User: Which surface does the binder cover on this DUF1311 domain-containing protein from Marimonas?
Target: MTVKRVLTATVFCLGQATVPVLAGVDLTAAETCMAQQIASGQNPALCLDTAHADCLLSPADAPAVATLCFTEARKAWDAGIAAEMARIRDNAPEKIAAIAAIEVKYDLLTGLTQCDRMEELAKVASEEPADSIQRQKARCTASSAGLAYLRLRYRGSDIE
Starting nanobody: DVQLQASGGGSVQAGGSLRLSCVASQNINNFMSFGWYRQVPGSQRERVALIKYGRTRIAGSVEGRFTISRDNAKNSIYLQMNNLKPEDSAVYYCRAFRSGTYWGQGTQVTVSS

Here is the predicted structure of the unmutated complex.
Amino acid sequence: MTVKRVLTATVFCLGQATVPVLAGVDLTAAETCMAQQIASGQNPALCLDTAHADCLLSPADAPAVATLCFTEARKAWDAGIAAEMARIRDNAPEKIAAIAAIEVKYDLLTGLTQCDRMEELAKVASEEPADSIQRQKARCTASSAGLAYLRLRYRGSDIE
Amino acid sequence: DVQLQASGGGSVQAGGSLRLSCVASQNINNFMSFGWYRQVPGSQRERVALIKYGRTRIAGSVEGRFTISRDNAKNSIYLQMNNLKPEDSAVYYCRAFRSGTYWGQGTQVTVSS
């Protein structure tokens, strides 16, 4: 069974719904996790490690593999943010949509800025190899975008 | 695969009370929010109550008369409707949100003068 080429191609025209899991992030599972963490008074940021489990299982001696994995996860989170902002703009009053846009913008800005700061500190203050530092940054940026997505979905849960 | 079963509607006299129930087919902790909406024929649905865990919002037209609550053990969301008025007559729907919206089938509430 040549499942490997099926997983990488996504070209099979057979109406296979491309589920979020095949794209590296299961958006529905991440939202469920956030709802559960809030319900139990826990930190929703823990949901990002669950969502990135495949990336975190990558071998430690191949940091570039994990970096690519987190980069793809980041793209999925960004696409989710764009889709949710479009839904909010289409279905909420203009003022509500503007507030949501401002909130997600600053969630991303704050998180990504911290990732840049952590990278600069690691380059100066640690003996970590460059590819390990890049893996740490890729995880940081993916997790920042993921948290921004989840917070935006929670705010948008009022909107039809 | 998410199913919401709304019940508890019926006919009451003005000033009476009803309690609507919405039972979910999954753990209600899996959802980001729940709401109760109502619709009269020819009109758009309007939200009367929203709950995000312990935080609630009630529409101004029913504030002080309606209360929304959740019971995690029974996978249920409730709408307690007190001091009912004829203008509260409508089909009431529960809504759940997770990756999208899920609607219950609705339950009729009729308030006679």
């Amino acid at each position: 069974m040549t499942v490997k080429r099926v997983l990488t191609a996504t070209v099979f025209c057979l109406g296979q719904a491309t589920v979020p899991v095949l794209a590296g992030v299961d958006l529905t599972a991440a939202e469920t996790c956030m709802a559960q963490q809030i319900a139990s008074g826990q930190n929703p940021a823990l949901c990002l490690d669950t969502a990135h489990a495949d990336c975190l299982l990558s071998p430690a001696d191949a940091p570039a593999v994990a970096t690519l994995c987190f980069t793809e996860a980041r793209k999925a989170w960004d696409a989710g943010i764009a889709a949710e902002m479009a839904r909010i703009r289409d279905n909420a009053p203009e003022k509500i949509a503007a507030i949501a846009a401002i909130e997600v913008k600053y969630d991303l800005l704050t998180g990504l800025t911290q990732c840049d700061r952590m990278e600069e500190l690691a380059k100066v203050a640690s003996e970590e190899p460059a590819d390990s530092i890049q893996r740490q940054k890729a995880r940081c940026t993916a997790s920042s975008a993921g948290l921004a997505y989840l917070r935006l979905r929670y705010r948008g849960s009022d909107i039809e | 695969d998410v199913q919401l079963q709304a019940s508890g509607g019926g006919s009451v006299q003005a000033g009476g009370s009803l309690r609507l129930s919405c039972v979910a087919s999954q753990n209600i902790n899996n959802f980001m929010s729940f709401g109760w909406y109502r619709q009269v024929p020819g009109s758009q649905r309007e939200r009367v109550a929203l709950i995000k865990y312990g935080r609630t919002r009630i529409a101004g037209s029913v504030e002080g008369r309606f209360t929304i609550s959740r019971d995690n053990a029974k996978n249920s969301i409730y709408l307690q409707m007190n001091n009912l008025k004829p203008e509260d007559s409508a089909v009431y729907y529960c809504r759940a949100f997770r990756s999208g919206t899920y609607w219950g089938q609705g339950t009729q509430v009729t308030v006679s003068s």

Advisor: It covers a mostly helical surface, formed by the target's T28 to A39, R87 and the C-terminal stretch from R153 to E160. All structures and effects here are computed, with no experimental confirmation. Numbering is sequential along each chain, not by an antibody scheme.

User: What does N30W/S33E/R95F do to the nanobody? N30 hydrogen-bonds to target Q36, S33 to the target's S157 backbone, and R95 to that of S157 and I159.

Advisor: The modelled interaction gets much weaker, with no reliable placement of the binder. Those hydrogen bonds may matter, but the replacements' effects cannot be separated.

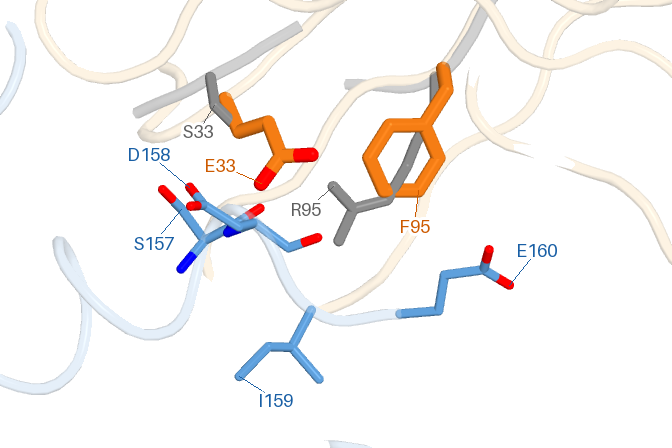
R95F and S33E overlaid on the earlier pose near target S157 to E160, with old side chains gray, new ones orange and target residues blue. Only one of the repeated predictions is pictured each time, with dashes for its possible hydrogen bonds; the description keeps to bonds found in a majority of the models.

User: And N30G alone? Besides bonding to Q36, this CDR1 asparagine rests against target T32.

Advisor: The predicted effect is negative, and the pose becomes uncertain. Glycine has no side chain to make either contact and may also loosen the loop.

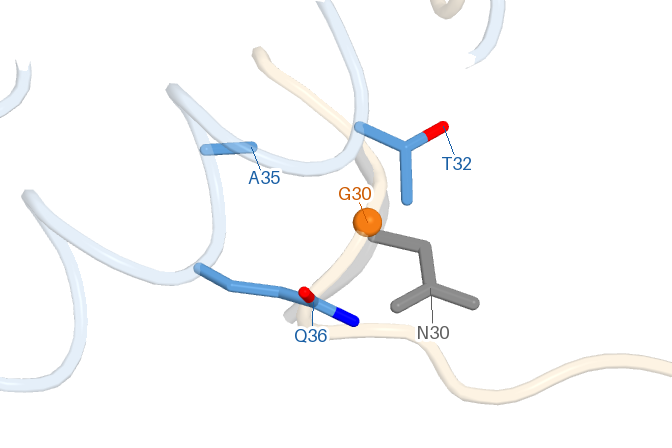
N30G with target T32, A35 and Q36.

User: Next door, F31 only grazes target A35. What about F31->R?

Advisor: It is predicted to weaken binding greatly, leaving no dependable pose. So light a contact does not explain that; perhaps the ring supports CDR1's shape.

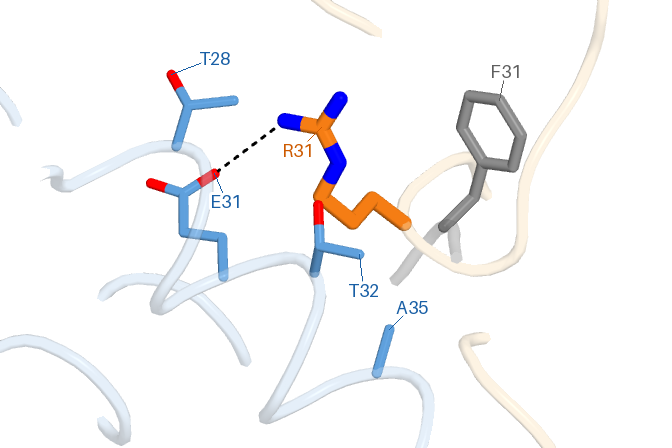
F31R with target T28, E31, T32 and A35.

User: Binder M32 nestles among target E31, M34, R153, Y154 and S157. How does M32->D fare?

Advisor: The modelled interaction gets far weaker, and the binder finds no settled position. Aspartate probably fills this pocket poorly and brings a partly buried negative charge near target E31.

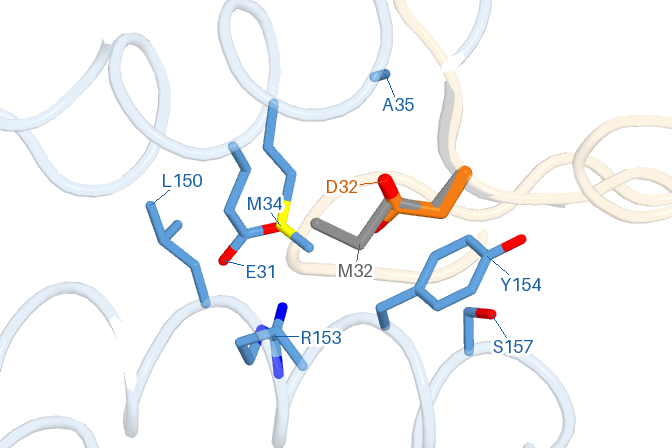
M32D overlaid on the earlier pose among target E31, M34, R153, Y154 and S157.

User: What about R57Q/R98P? In CDR2, R57 has no lasting contact, while R98 in CDR3 brushes target T28, E31 and T32.

Advisor: The predicted effect is strongly negative, with the pose unresolved. The old contacts say little about why. Proline might distort CDR3, or losing positive charge might hurt on this acidic surface.

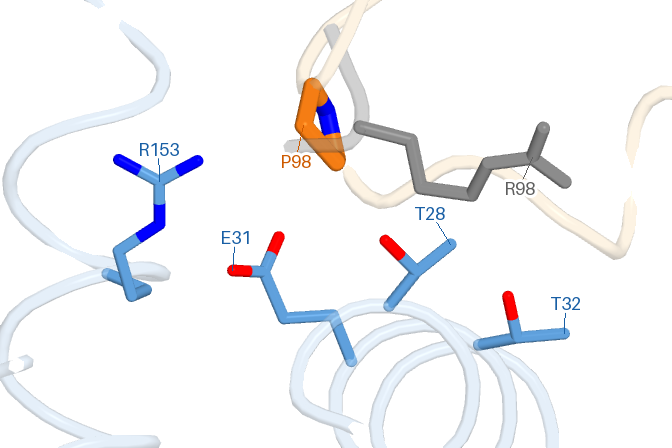
R98P overlaid on the earlier pose near target T28, E31 and T32.

User: And S33L/Y53W? S33 bonds to the target's S157 backbone, and Y53 in CDR2 lies against target I38 and Y154.

Advisor: The pair is predicted to weaken binding, and its placement is unreliable. Leucine lacks serine's hydroxyl, and either larger side chain could crowd the interface.

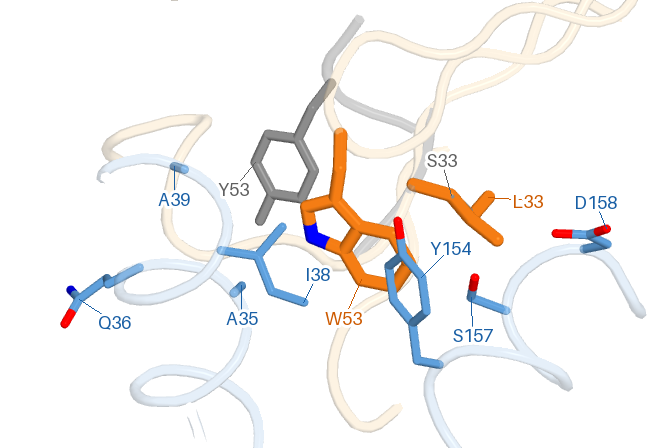
Y53W and S33L overlaid on the earlier pose near target I38, Y154 and S157.

User: In CDR3, F97 sits against target R87, R153 and S157. What happens with F97->E?

Advisor: The modelled interaction gets much weaker, and no trustworthy pose emerges. Although glutamate could pair with arginine, this spot seems to prefer a broad ring against those side chains.

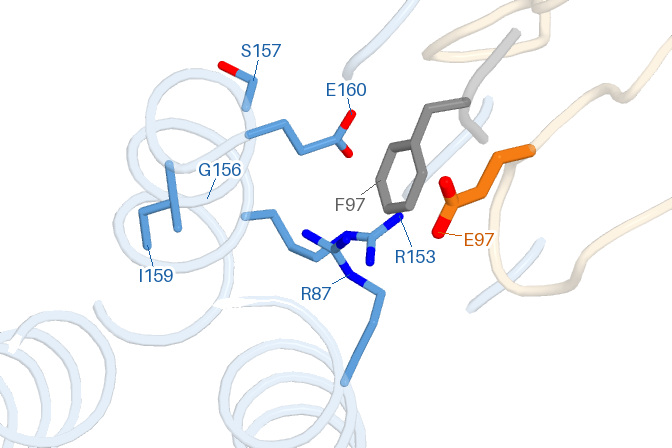
F97E with target R87, R153 and S157.

User: How about N29F/F97H/G100W? N29 touches target A39 and shares a backbone hydrogen bond with Q36, F97 meets both target arginines, and G100 skims R153.

Advisor: The predicted effect is sharply negative, with no clear pose. Added bulk at 29 or 100, or the smaller, more polar ring at 97, could each be responsible.

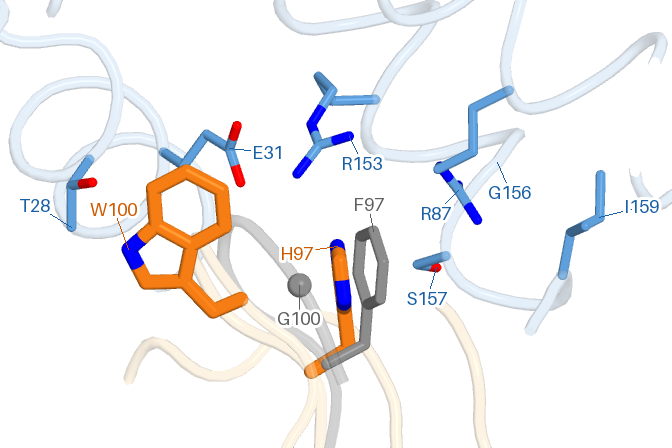
F97H and G100W overlaid on the earlier pose near target R87 and R153.

User: What does R57->K do, given that the arginine makes no consistent contact?

Advisor: It is predicted to strengthen binding, so it replaces the start as the best design so far. K57 forms a salt bridge with target D158, probably because its charge sits better than arginine's. Elsewhere, binder Y53 gains a hydrogen bond to the target's A39 backbone, and framework W103 leaves target E160.

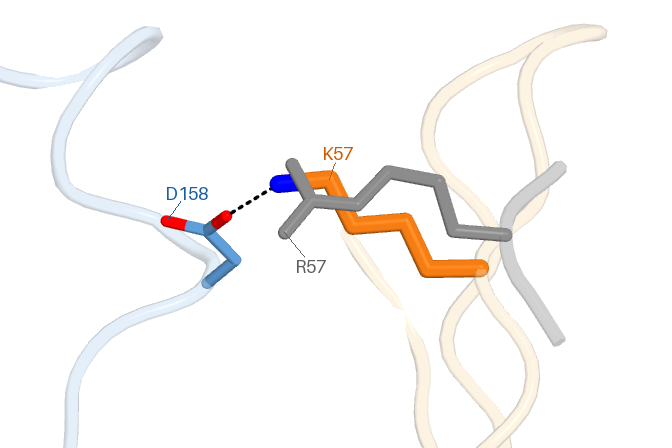
R57K with target D158.

User: On that design, what about L50K/R95K? L50 leans on target D158, and R95 bonds to the target backbone at S157 and I159.

Advisor: The modelled interaction gets far weaker, and the pose is in doubt. K50 might crowd positive charge beside binder K52 and K57, or K95 might miss arginine's bonds; the pair cannot tell us which.

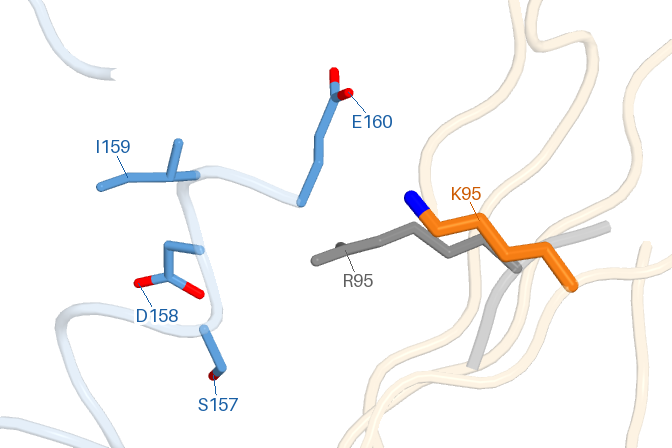
R95K with target S157 to E160.

User: And N30D/F97H? N30 contacts target T32 and Q36, and F97 contacts target R87, R153 and S157.

Advisor: Together they are predicted to weaken binding greatly, without a credible pose. Aspartate loses the amide's hydrogen-bond donor and histidine offers less nonpolar surface, so either could contribute.

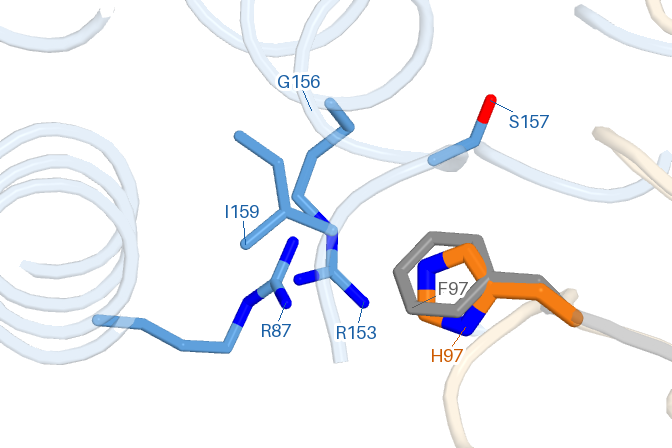
F97H overlaid on the earlier pose near target R87, R153 and S157.

User: Next is M32L/Y53V. M32 occupies the pocket between target E31, M34, R153, Y154 and S157, while Y53 now touches target A39 and bonds to its backbone.

Advisor: The predicted effect is positive, making this the best design so far. L32 trades target E31 for A35, and V53 fits against I38 and A39. Binder R55 gains a salt bridge with target D158, while R95 loses its bond to S157. Compact nonpolar side chains may seat the loops better, though neither replacement earns the credit alone.

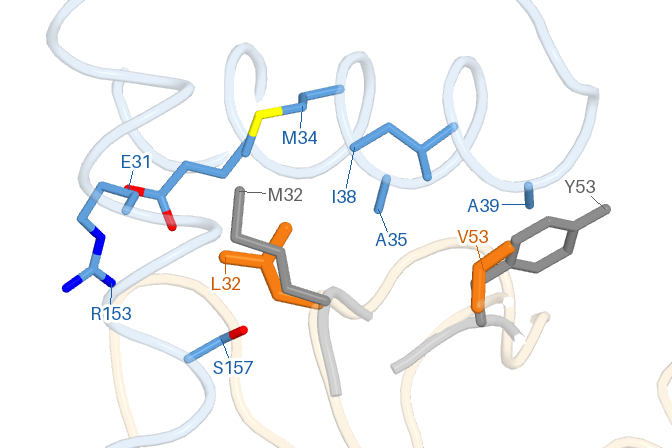
M32L and Y53V with target M34, A35, I38, A39 and R153.

User: From there, what about L32M/R95V/R98F? L32 fills that pocket, R95 now just skims target S157, I159 and E160, and R98 rests on target T28 and T32, hydrogen-bonding to the latter.

Advisor: The modelled interaction gets much weaker, with no convincing placement. Methionine fits in earlier designs, so suspicion falls more on losing both positive charges or adding a ring at 98.

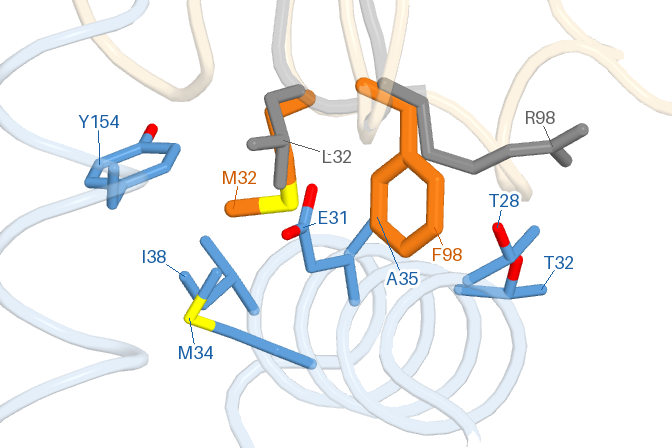
L32M and R98F overlaid on the earlier pose near target T28, E31, T32 and M34.

User: And R95K/F97Y/R98G? R95 and R98 start with those same contacts, and F97 lies on target R87, R153 and S157.

Advisor: This is predicted to strengthen binding and becomes the best design so far. K95 forms a salt bridge with target E160, Y97 hydrogen-bonds to R87 and R153, and G98's backbone bonds to R153. Binder L32 shifts from target M34 and Y154 toward E31, and S99 loses its bond to T28.

Tyrosine plausibly helps by keeping the ring while adding a hydroxyl, but the credit is shared. Lysine at 95 also appears in the weaker L50K pair, so its surroundings seem to matter.

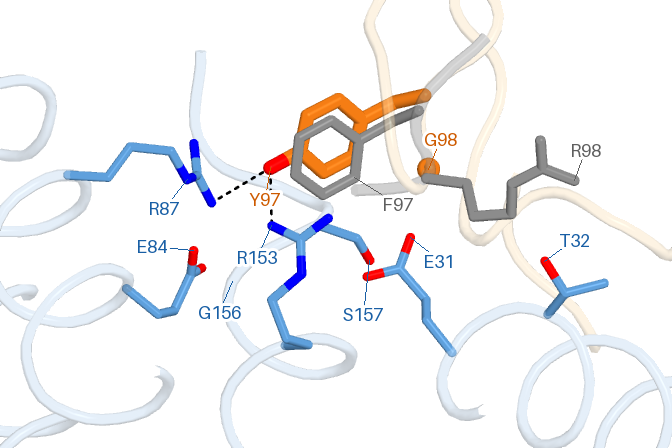
F97Y and R98G with target R87, R153 and S157.

User: What of N30S/L32D? N30 still meets target T32 and Q36, and L32 touches target E31, A35, R153 and S157.

Advisor: The predicted effect is heavily negative, and the pose is undetermined. As with M32D, the pocket probably disfavors a negative charge, while serine may be too short to reach Q36.

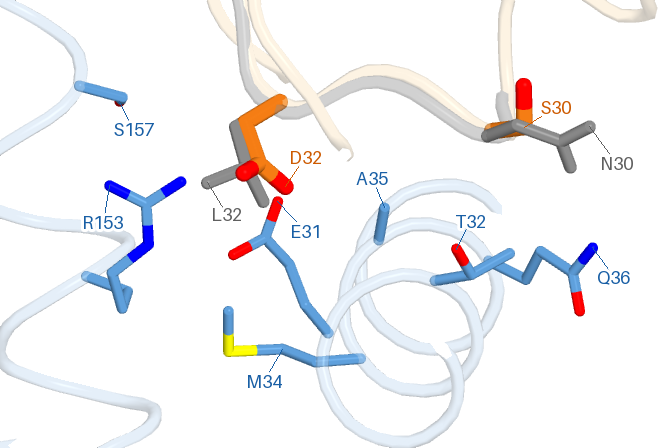
L32D and N30S overlaid on the earlier pose near target E31, T32, Q36 and R153.

User: And V53->S? The valine sits on target I38 and A39, and its backbone bonds to target Y154.

Advisor: The modelled interaction gets weaker. S53 only brushes target I38 and Y154, suggesting that a small polar side chain leaves this nonpolar patch poorly covered.

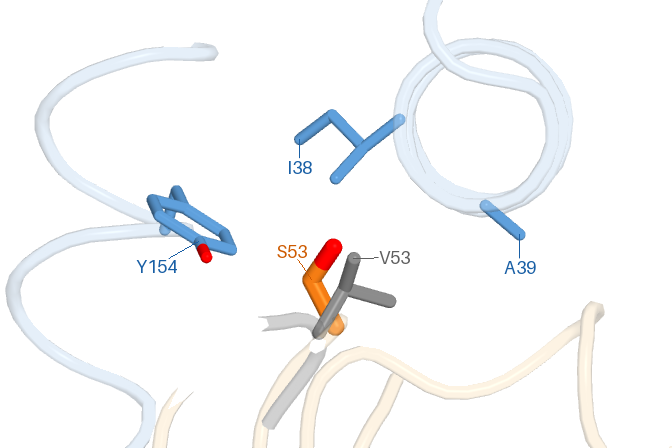
V53S with target I38, A39 and Y154.

User: Which design is best overall?

Advisor: The one carrying M32L/Y53V/R57K/R95K/F97Y/R98G. Its predicted binding is much stronger than the start's, and its interface is modelled with confidence.
Final nanobody: DVQLQASGGGSVQAGGSLRLSCVASQNINNFLSFGWYRQVPGSQRERVALIKVGRTKIAGSVEGRFTISRDNAKNSIYLQMNNLKPEDSAVYYCKAYGSGTYWGQGTQVTVSS

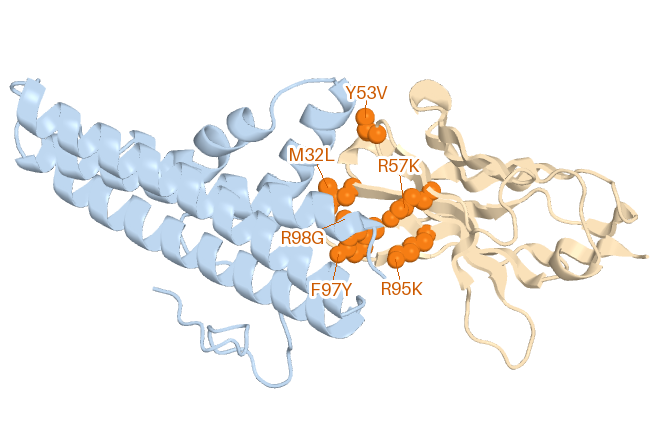
The whole final complex, with the target pale blue, the binder pale orange and side chains that differ from the start as orange spheres.

User: So what does this target want from a binder?

Advisor: The predictions favor nonpolar side chains in two places: leucine at binder position 32, between the target's E31, A35 and R153, and valine at 53, over I38 and A39. At 97 they favor an aromatic ring, with tyrosine bonding to target R87 and R153.

The target's acidic end suits well-placed positive charges, with binder K52 and K57 at D158, and R47 and K95 at E160. Binder N30 and S33 supply hydrogen bonds to target Q36 and S157, and F31 appears worth keeping despite its light contact.

The clearest things to avoid, as predicted for single replacements, are glycine at 30, arginine at 31, aspartate at 32, serine at 53 and glutamate at 97.